Target, a bacterial IclR-ED domain-containing protein: MKLSYIEDLIDDHGQITLGYMSPVGCVAIANDESNSLAMLKQRPGESLQQLLERLDCAIASAVEDGEYLDEINPH

Starting binder, a nanobody: EVQLVESGGGLVQAGGSLGLSCSASGLILIIFEMGWYRQAPGKQREFVARINIAFNIKYADTVKGRFTISRDNAKNTVYLQMNSLKPEDTAVYYCSSKGIGGREYWGQGTLVTVSS

A model of the two together, with the target as the first chain:
């Protein structure tokens, strides 16, 4: 399993938050020093590995394309 | 839409203590970062303290050691405990939150007056 964007984020003093957050369920959240880059909710049947791989892709979209994915909060 | 509601403001004598709280209401379920800013009459709004979802905390130098920020993620609530208050702490205190991509939300403010 290769998590290149997560690795680069952490190397640049970013953070990953993985865990249960009521009432949403298991979430994966990524931030740099200033901003949240992605907020994902674990899907039914999704493993933690699959969730982390989706987070890596979501960080890539944030940093490469300026597209910030928030599956948790309504627009 | 997100609404932030501050409470706990009031009048206190110098050297005293006061606790502020801010609750998020509306459709937001998880807030990345919450914080406090303040604005004294005739001055620009200034940063006081912030805390993110991972409990990373930062304070303005002028309040370090006197103010303590904390949060309750389950309630989407941020607290500011203010000790050893000085007249220069007199200001309207604003709750802020920061979401995905840097989107910001602000409360209407609560007045704190510290008398000498």
């Amino acid at each position: 399993m290769k998590l290149s964007y997560i690795e680069d984020l952490i190397d640049d003093h970013g953070q990953i938050t993985l865990g249960y957050m009521s009432p949403v369920g298991c979430v994966a959240i990524a931030n740099d020093e200033s901003n949240s880059l992605a907020m994902l909710k674990q899907r039914p049947g999704e493993s933690l590995q699959q969730l982390l791989e989706r987070l890596d892709c979501a960080i890539a979209s944030a940093v490469e394309d300026g597209e910030y994915l928030d599956e948790i909060n309504p627009h | 839409e997100v609404q932030l509601v501050e409470s706990g403001g009031g009048l206190v004598q110098a050297g005293g203590s006061l606790g502020l709280s801010c609750s998020a209401s509306g459709l937001i379920l998880i807030i990345f970062e919450m914080g406090w800013y303040r604005q004294a009459p005739g001055k620009q709004r200034e940063f006081v303290a912030r805390i993110n979802i991972a409990f990373n905390i930062k304070y303005a130098d002028t309040v370090k050691g006197r103010f303590t920020i904390s949060r309750d993620n389950a309630k989407n609530t941020v607290y500011l405990q203010m000790n050893s208050l000085k007249p220069e702490d007199t200001a309207v205190y604003y709750c802020s939150s920061k979401g995905i991509g840097g989107r910001e939300y602000w409360g209407q403010g609560t007045l704190v007056t510290v008398s000498s």

The site combines strand residues of the target, including Met21, Val24, Ile29 and Leu37 to Met39, with two loop regions, Glu33 to Ser36 and Tyr68 to Pro74. I number both chains sequentially rather than by an antibody scheme. All structures and binding changes here are computed predictions, not experimental observations.

In the starting design, CDR1 runs along the target's Ile72 to Pro74, with the backbones of binder Leu29 and Ile30 hydrogen bonding to Asn73. Binder Phe32 rests against target Asn31, Asn35 and Ser36, and Ile53 in CDR2 meets target Met21. In CDR3, Ile100 sits between the target's Ser36 to Met39 stretch and its Tyr68 and Asp70.

K98Y+G102T is predicted to weaken binding relative to the starting design. Binder Lys98 donates a hydrogen bond to the backbone of target Ser34, and Gly102 just grazes target Asn35. The mutant has no reliable pose, so its contacts can't be read. Losing the lysine's bond or crowding the CDR3 turn with threonine could each be responsible.

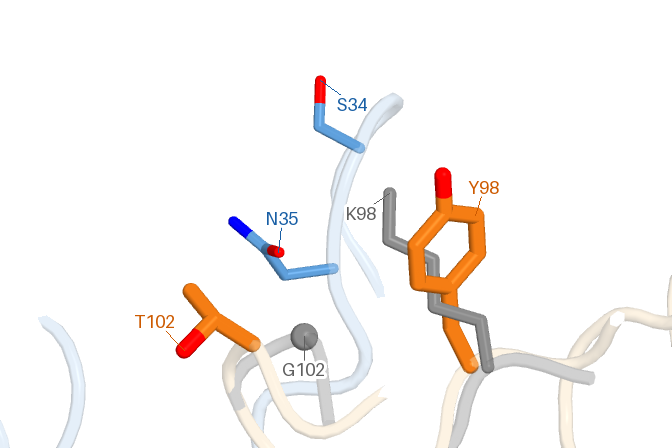
K98Y+G102T near target Ser34 and Asn35, with old side chains in gray, new ones in orange and target residues in blue. Throughout, dashed lines are the polar contacts of just the one model drawn; the description keeps to bonds found in a majority of the models.

Applied to the starting design, F32T+I100W is predicted to be detrimental to binding. It replaces the ring beside target Asn31, Asn35 and Ser36 with a small polar group, and puts the largest side chain where isoleucine fits among Ala38, Met39 and Asp70. No dependable complex comes out. Tryptophan may simply be too big, but this pair alone can't show that.

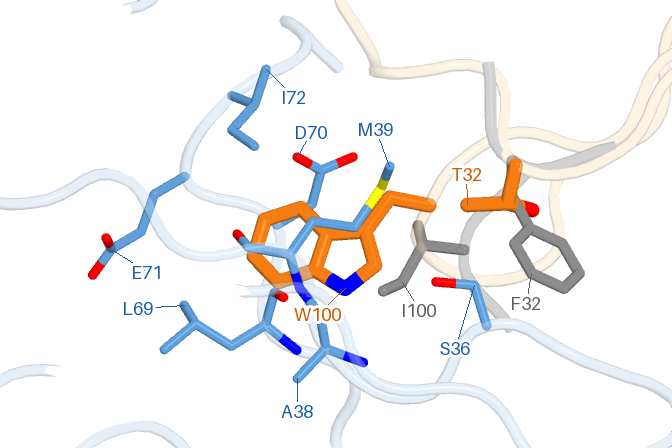
F32T+I100W laid onto the earlier design's pose, with target Ser36, Ala38, Met39 and Leu69 to Ile72.

Swapping in F32T alone should leave the nanobody about as good a binder. Threonine gives up the ring's contacts with target Asn31 and Asn35 but keeps Ser36 and hydrogen bonds to it. The backbone of binder Gly102 gains a bond to Asn35, while binder Ile30 and Ile100 lose target Met39. The trade looks even, which points to tryptophan as the problem in the previous pair.

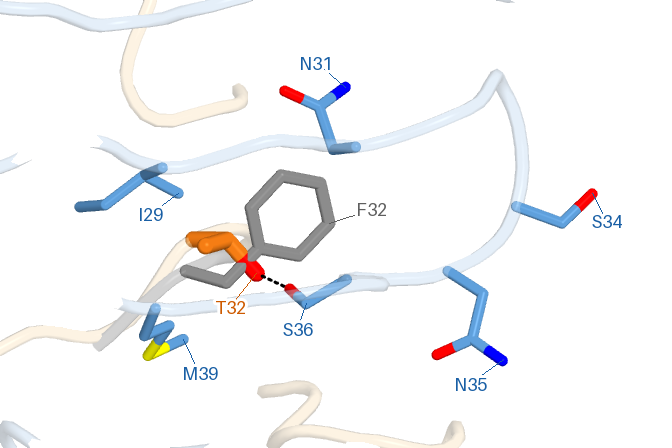
F32T with target Ile29, Asn31, Ser34 to Ser36 and Met39.

F32G is expected to leave the complex roughly unchanged. Glycine retains only a faint touch on target Ser36, and CDR1 resettles: binder Leu29 picks up target Met21, Ile30 loses Met21 and Val24, and the Ile28 backbone bonds to Asn73. At this stage the ring seems dispensable, and I keep the starting design.

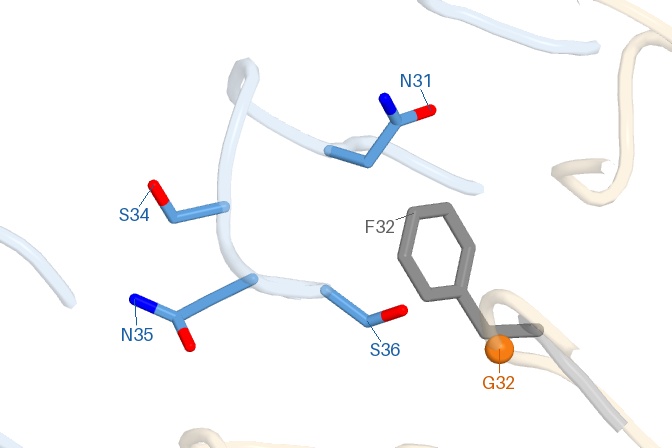
F32G beside target Asn31, Ser34, Asn35 and Ser36.

L29R+I53V, in CDR1 and CDR2, favors binding in the model. Binder Arg29 keeps the leucine's contact with target Val24 and its backbone bond to Asn73, and adds packing on Ile72. Arginine's long hydrocarbon stem can do this, although its charge ends up near the like charge of target Lys41. Binder Val53 keeps Met21 and adds the target's Ile29. Either mutation could supply the gain, and both go into the best design so far.

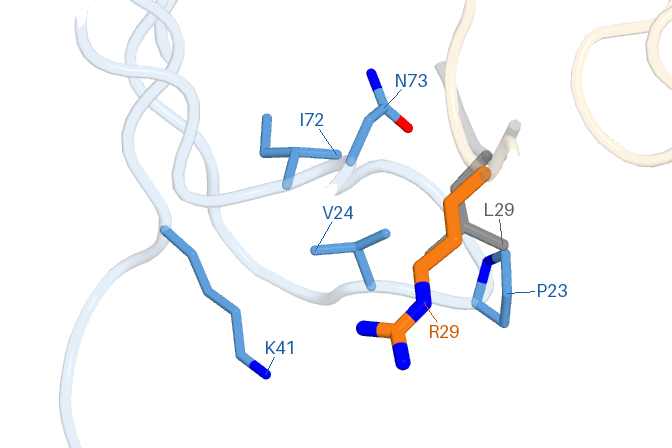
The L29R mutation with target Pro23, Val24, Lys41, Ile72 and Asn73.

With G101P added, predicted binding is enhanced. Glycine's backbone bond to target Ser36 goes, and the proline ring lies against Asn35 and Tyr68 instead. Binder Arg103 gains a salt bridge to target Asp70 and a hydrogen bond to the Pro74 backbone, and Phe32 reaches Met39, though Ile100 loses Leu37 and Ala38. The new packing, perhaps with a stiffer loop, seems to outweigh the losses. This becomes the best design so far.

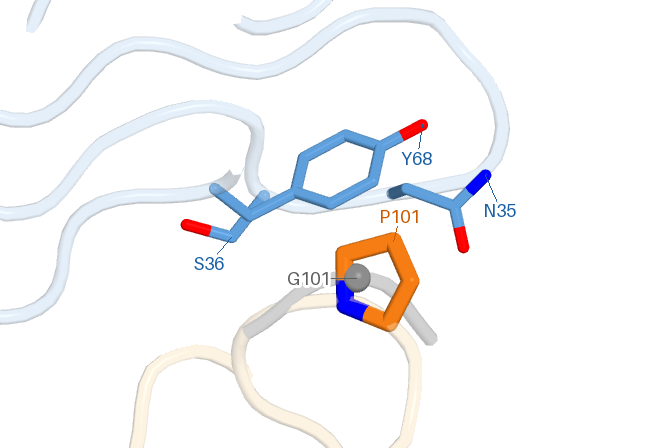
G101P with target Asn35, Ser36 and Tyr68.

I100R+P101L sharply weakens predicted binding. Binder Ile100 had been nestled against target Ser36, Met39, Tyr68 and Asp70, with Pro101 on Asn35 and Tyr68, and the mutant can't be placed with confidence. A nearby aspartate might seem inviting for arginine, but I suspect the spot is too enclosed for a long, charged side chain. The loss of proline may also contribute.

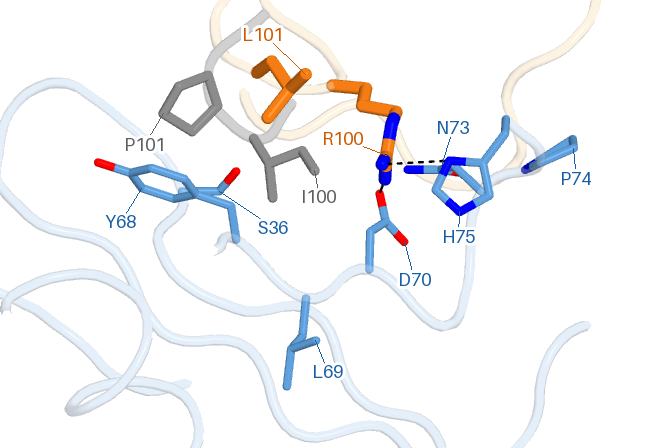
I100R+P101L with target Ser36, Tyr68 to Asp70 and Asn73 to His75.

Applied to the best design so far, I30L is predicted to be beneficial. Leucine keeps the packing on target Met21 and Ile72 and the backbone bond to Asn73. It drops target Val24, as does binder Arg29, and binder Asn52 loses its bond to target Gln15. The contacts don't explain the gain, though moving the branch point away from the backbone might relieve strain. Leu30 is carried forward.

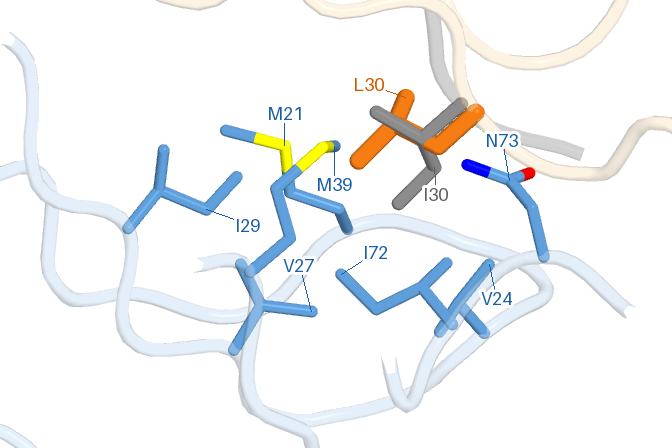
I30L among target Met21, Val24, Val27, Ile29, Met39, Ile72 and Asn73.

Swapping in F32L is predicted to leave a much weaker binder. By now the phenylalanine lies on target Ile29, Asn31, Ser36 and Met39, whereas leucine loses Asn31 and only brushes the others. Threonine and glycine were tolerated here earlier, so size alone isn't the answer. My inference is that the ring matters more now that it has settled onto the hydrophobic Ile29 and Met39. A position's tolerance can change as its neighbors change.

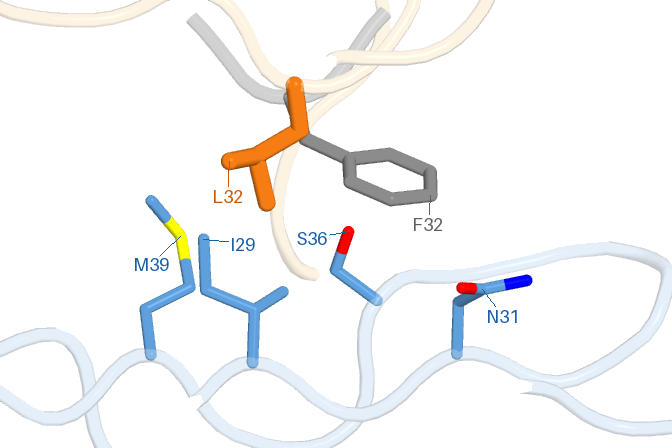
F32L facing target Ile29, Asn31, Ser36 and Met39.

G99F+I100V is expected to weaken the complex. Binder Gly99 hardly met target Ser36, while Phe99 bonds to it through the backbone and packs on Asn73. Val100 keeps Met39, Tyr68 and Asp70 but loses Ser36. Binder Ile28 also comes off Asn73, and Lys98 loses its bond to Ser34. Valine may underfill the space, though the two mutations aren't separated here.

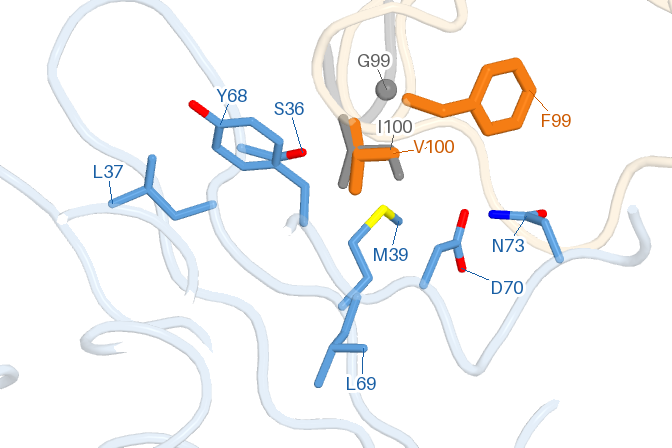
G99F+I100V with target Ser36, Leu37, Met39, Tyr68 to Asp70 and Asn73.

I28V+L30R within CDR1 strongly disfavors binding in the model. Binder Ile28 had rested on target Asn73, and Leu30 on Met21 and Ile72. There is no trustworthy pose to inspect. Trimming isoleucine to valine is a modest change, so a charge pushed into the hydrophobic patch at position 30 is the likelier cause.

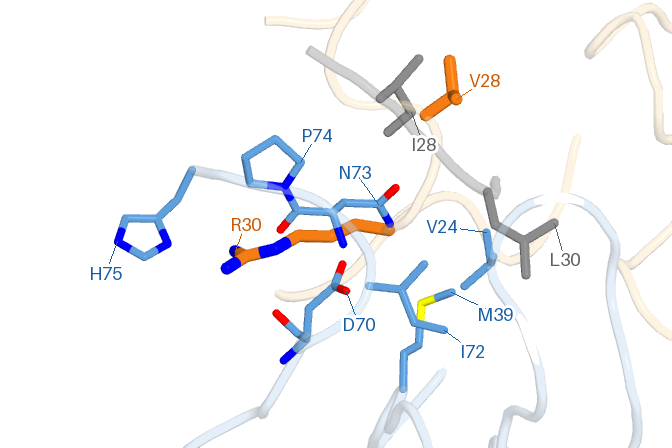
I28V+L30R laid onto the earlier design's pose, with target Val24, Met39, Asp70 and Ile72 to His75.

In the R103D mutant, predicted binding is more or less preserved. Binder Arg103 had a salt bridge to target Asp70, a bond to the Pro74 backbone and a contact with His75. Aspartate loses all of these and brings a like charge near Asp70. The contacts would suggest a penalty, but perhaps water competes so well for these partners that they are worth little. Arg103 stays.

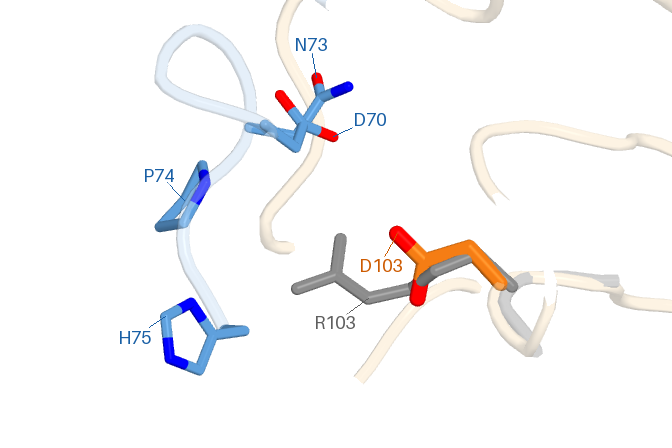
R103D with target Asp70, Asn73, Pro74 and His75.

L30R+K98R greatly weakens predicted binding. Again the leucine on target Met21 and Ile72 is replaced, this time along with the lysine that bonds to the Ser34 backbone, and again the pose is uncertain. K98R keeps the charge, so the shared L30R is the natural suspect, although it is never tested alone.

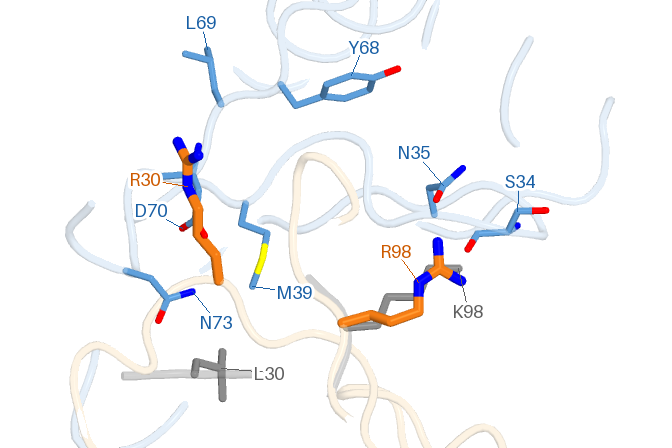
L30R+K98R laid onto the earlier design's pose, with target Ser34, Asn35, Met39, Tyr68 to Asp70 and Asn73.

Applied to the best design so far, G99F+P101R is predicted to be beneficial. Phe99 trades glycine's faint touch on target Ser36 for packing on Asn73. Arg101 keeps proline's contacts with Asn35 and Tyr68 and hydrogen bonds to Tyr68. Having the backbone NH that proline lacks, it can also restore the backbone bond to Ser36. Binder Ile100 regains Leu37 and Ala38, and Arg29 packs on Asn73, while Ile28 slips off Asn73 and Arg103 loses its salt bridge.

I can't divide the credit, and both mutations are carried forward. Phe99 is evidently acceptable in this setting, which adds to the suspicion on Val100 in the earlier pairing.

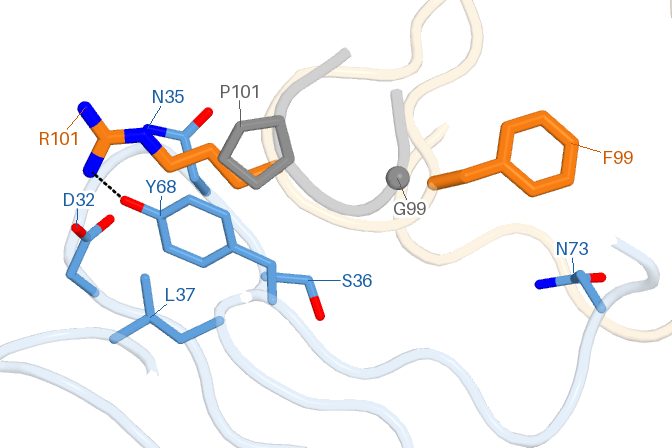
G99F+P101R with target Asp32, Asn35 to Leu37, Tyr68 and Asn73.

Swapping in I28N+F32N is expected to leave a far weaker binder. Binder Ile28 now only skims target Asn73, but Phe32 still covers Ile29, Asn31, Ser36 and Met39. The mutant yields no credible pose. Asparagine is a poor substitute for a ring on hydrophobic neighbors, which would agree with F32L, though position 28 may contribute too.

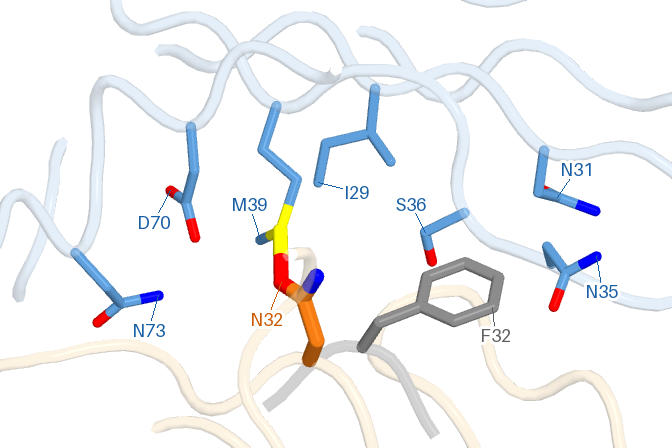
The F32N mutation with target Ile29, Asn31, Asn35, Ser36, Met39, Asp70 and Asn73.

I100Q is expected to weaken the complex severely. Isoleucine contacts the target from Ser36 to Met39 and from Tyr68 to Asp70. Glutamine keeps only Asp70 and adds a hydrogen bond to the Leu69 backbone. Although binder Leu30 picks up Met39, Arg101 and Arg103 lose their bonds to Ser36 and Pro74, and Arg29 no longer packs on Asn73. This single mutation is the clearest evidence that position 100 needs hydrophobic bulk, for which a new hydrogen bond is apparently little compensation.

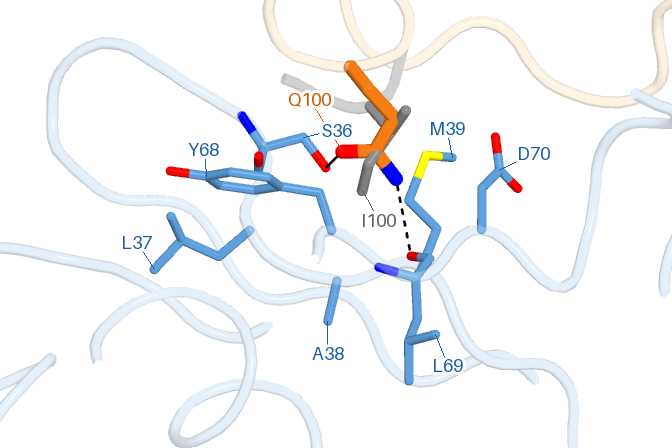
I100Q between target Ser36 to Met39 and Tyr68 to Asp70.

The best design overall carries L29R+I30L+I53V+G99F+G101R, with position 101 reached by way of proline. It has a confidently modelled interface and is predicted to bind far better than the start.

Final sequence: EVQLVESGGGLVQAGGSLGLSCSASGLIRLIFEMGWYRQAPGKQREFVARINVAFNIKYADTVKGRFTISRDNAKNTVYLQMNSLKPEDTAVYYCSSKFIRGREYWGQGTLVTVSS

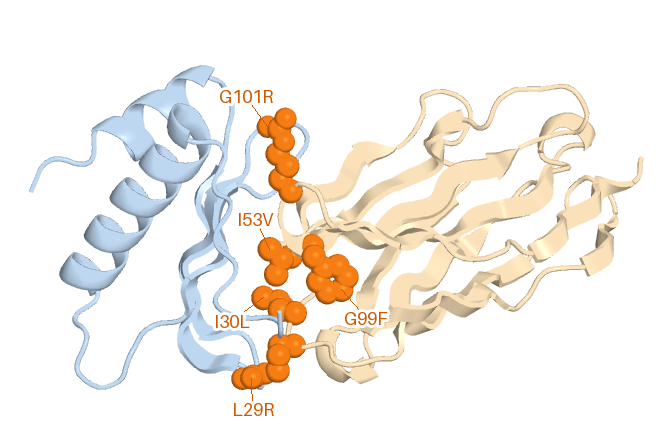
The whole final complex, with the target in pale blue, the binder in pale orange and side chains that differ from the start as orange spheres.

For this target, the predictions favor a hydrophobic center on the binder. That means isoleucine at 100 between target Met39 and Tyr68, leucine at 30 on Met21 and Ile72, and phenylalanine at 32 once it lies on Ile29 and Met39. Around these, they favor keeping the CDR1 backbone bonds to target Asn73 and a side chain at 101 that packs on Asn35 and Tyr68, as proline and arginine do. Binder Arg29, Val53, Phe99 and Arg101 fit well, though each is supported only as part of a pair.

They argue against polar, charged or differently sized residues at binder position 100, arginine at 30, and shrinking Phe32 in the later designs. Both designs that replace Lys98 also fare worse, so its bond to target Ser34 is probably worth keeping. The salt bridge from position 103 to target Asp70, attractive as it looks, adds little to predicted binding.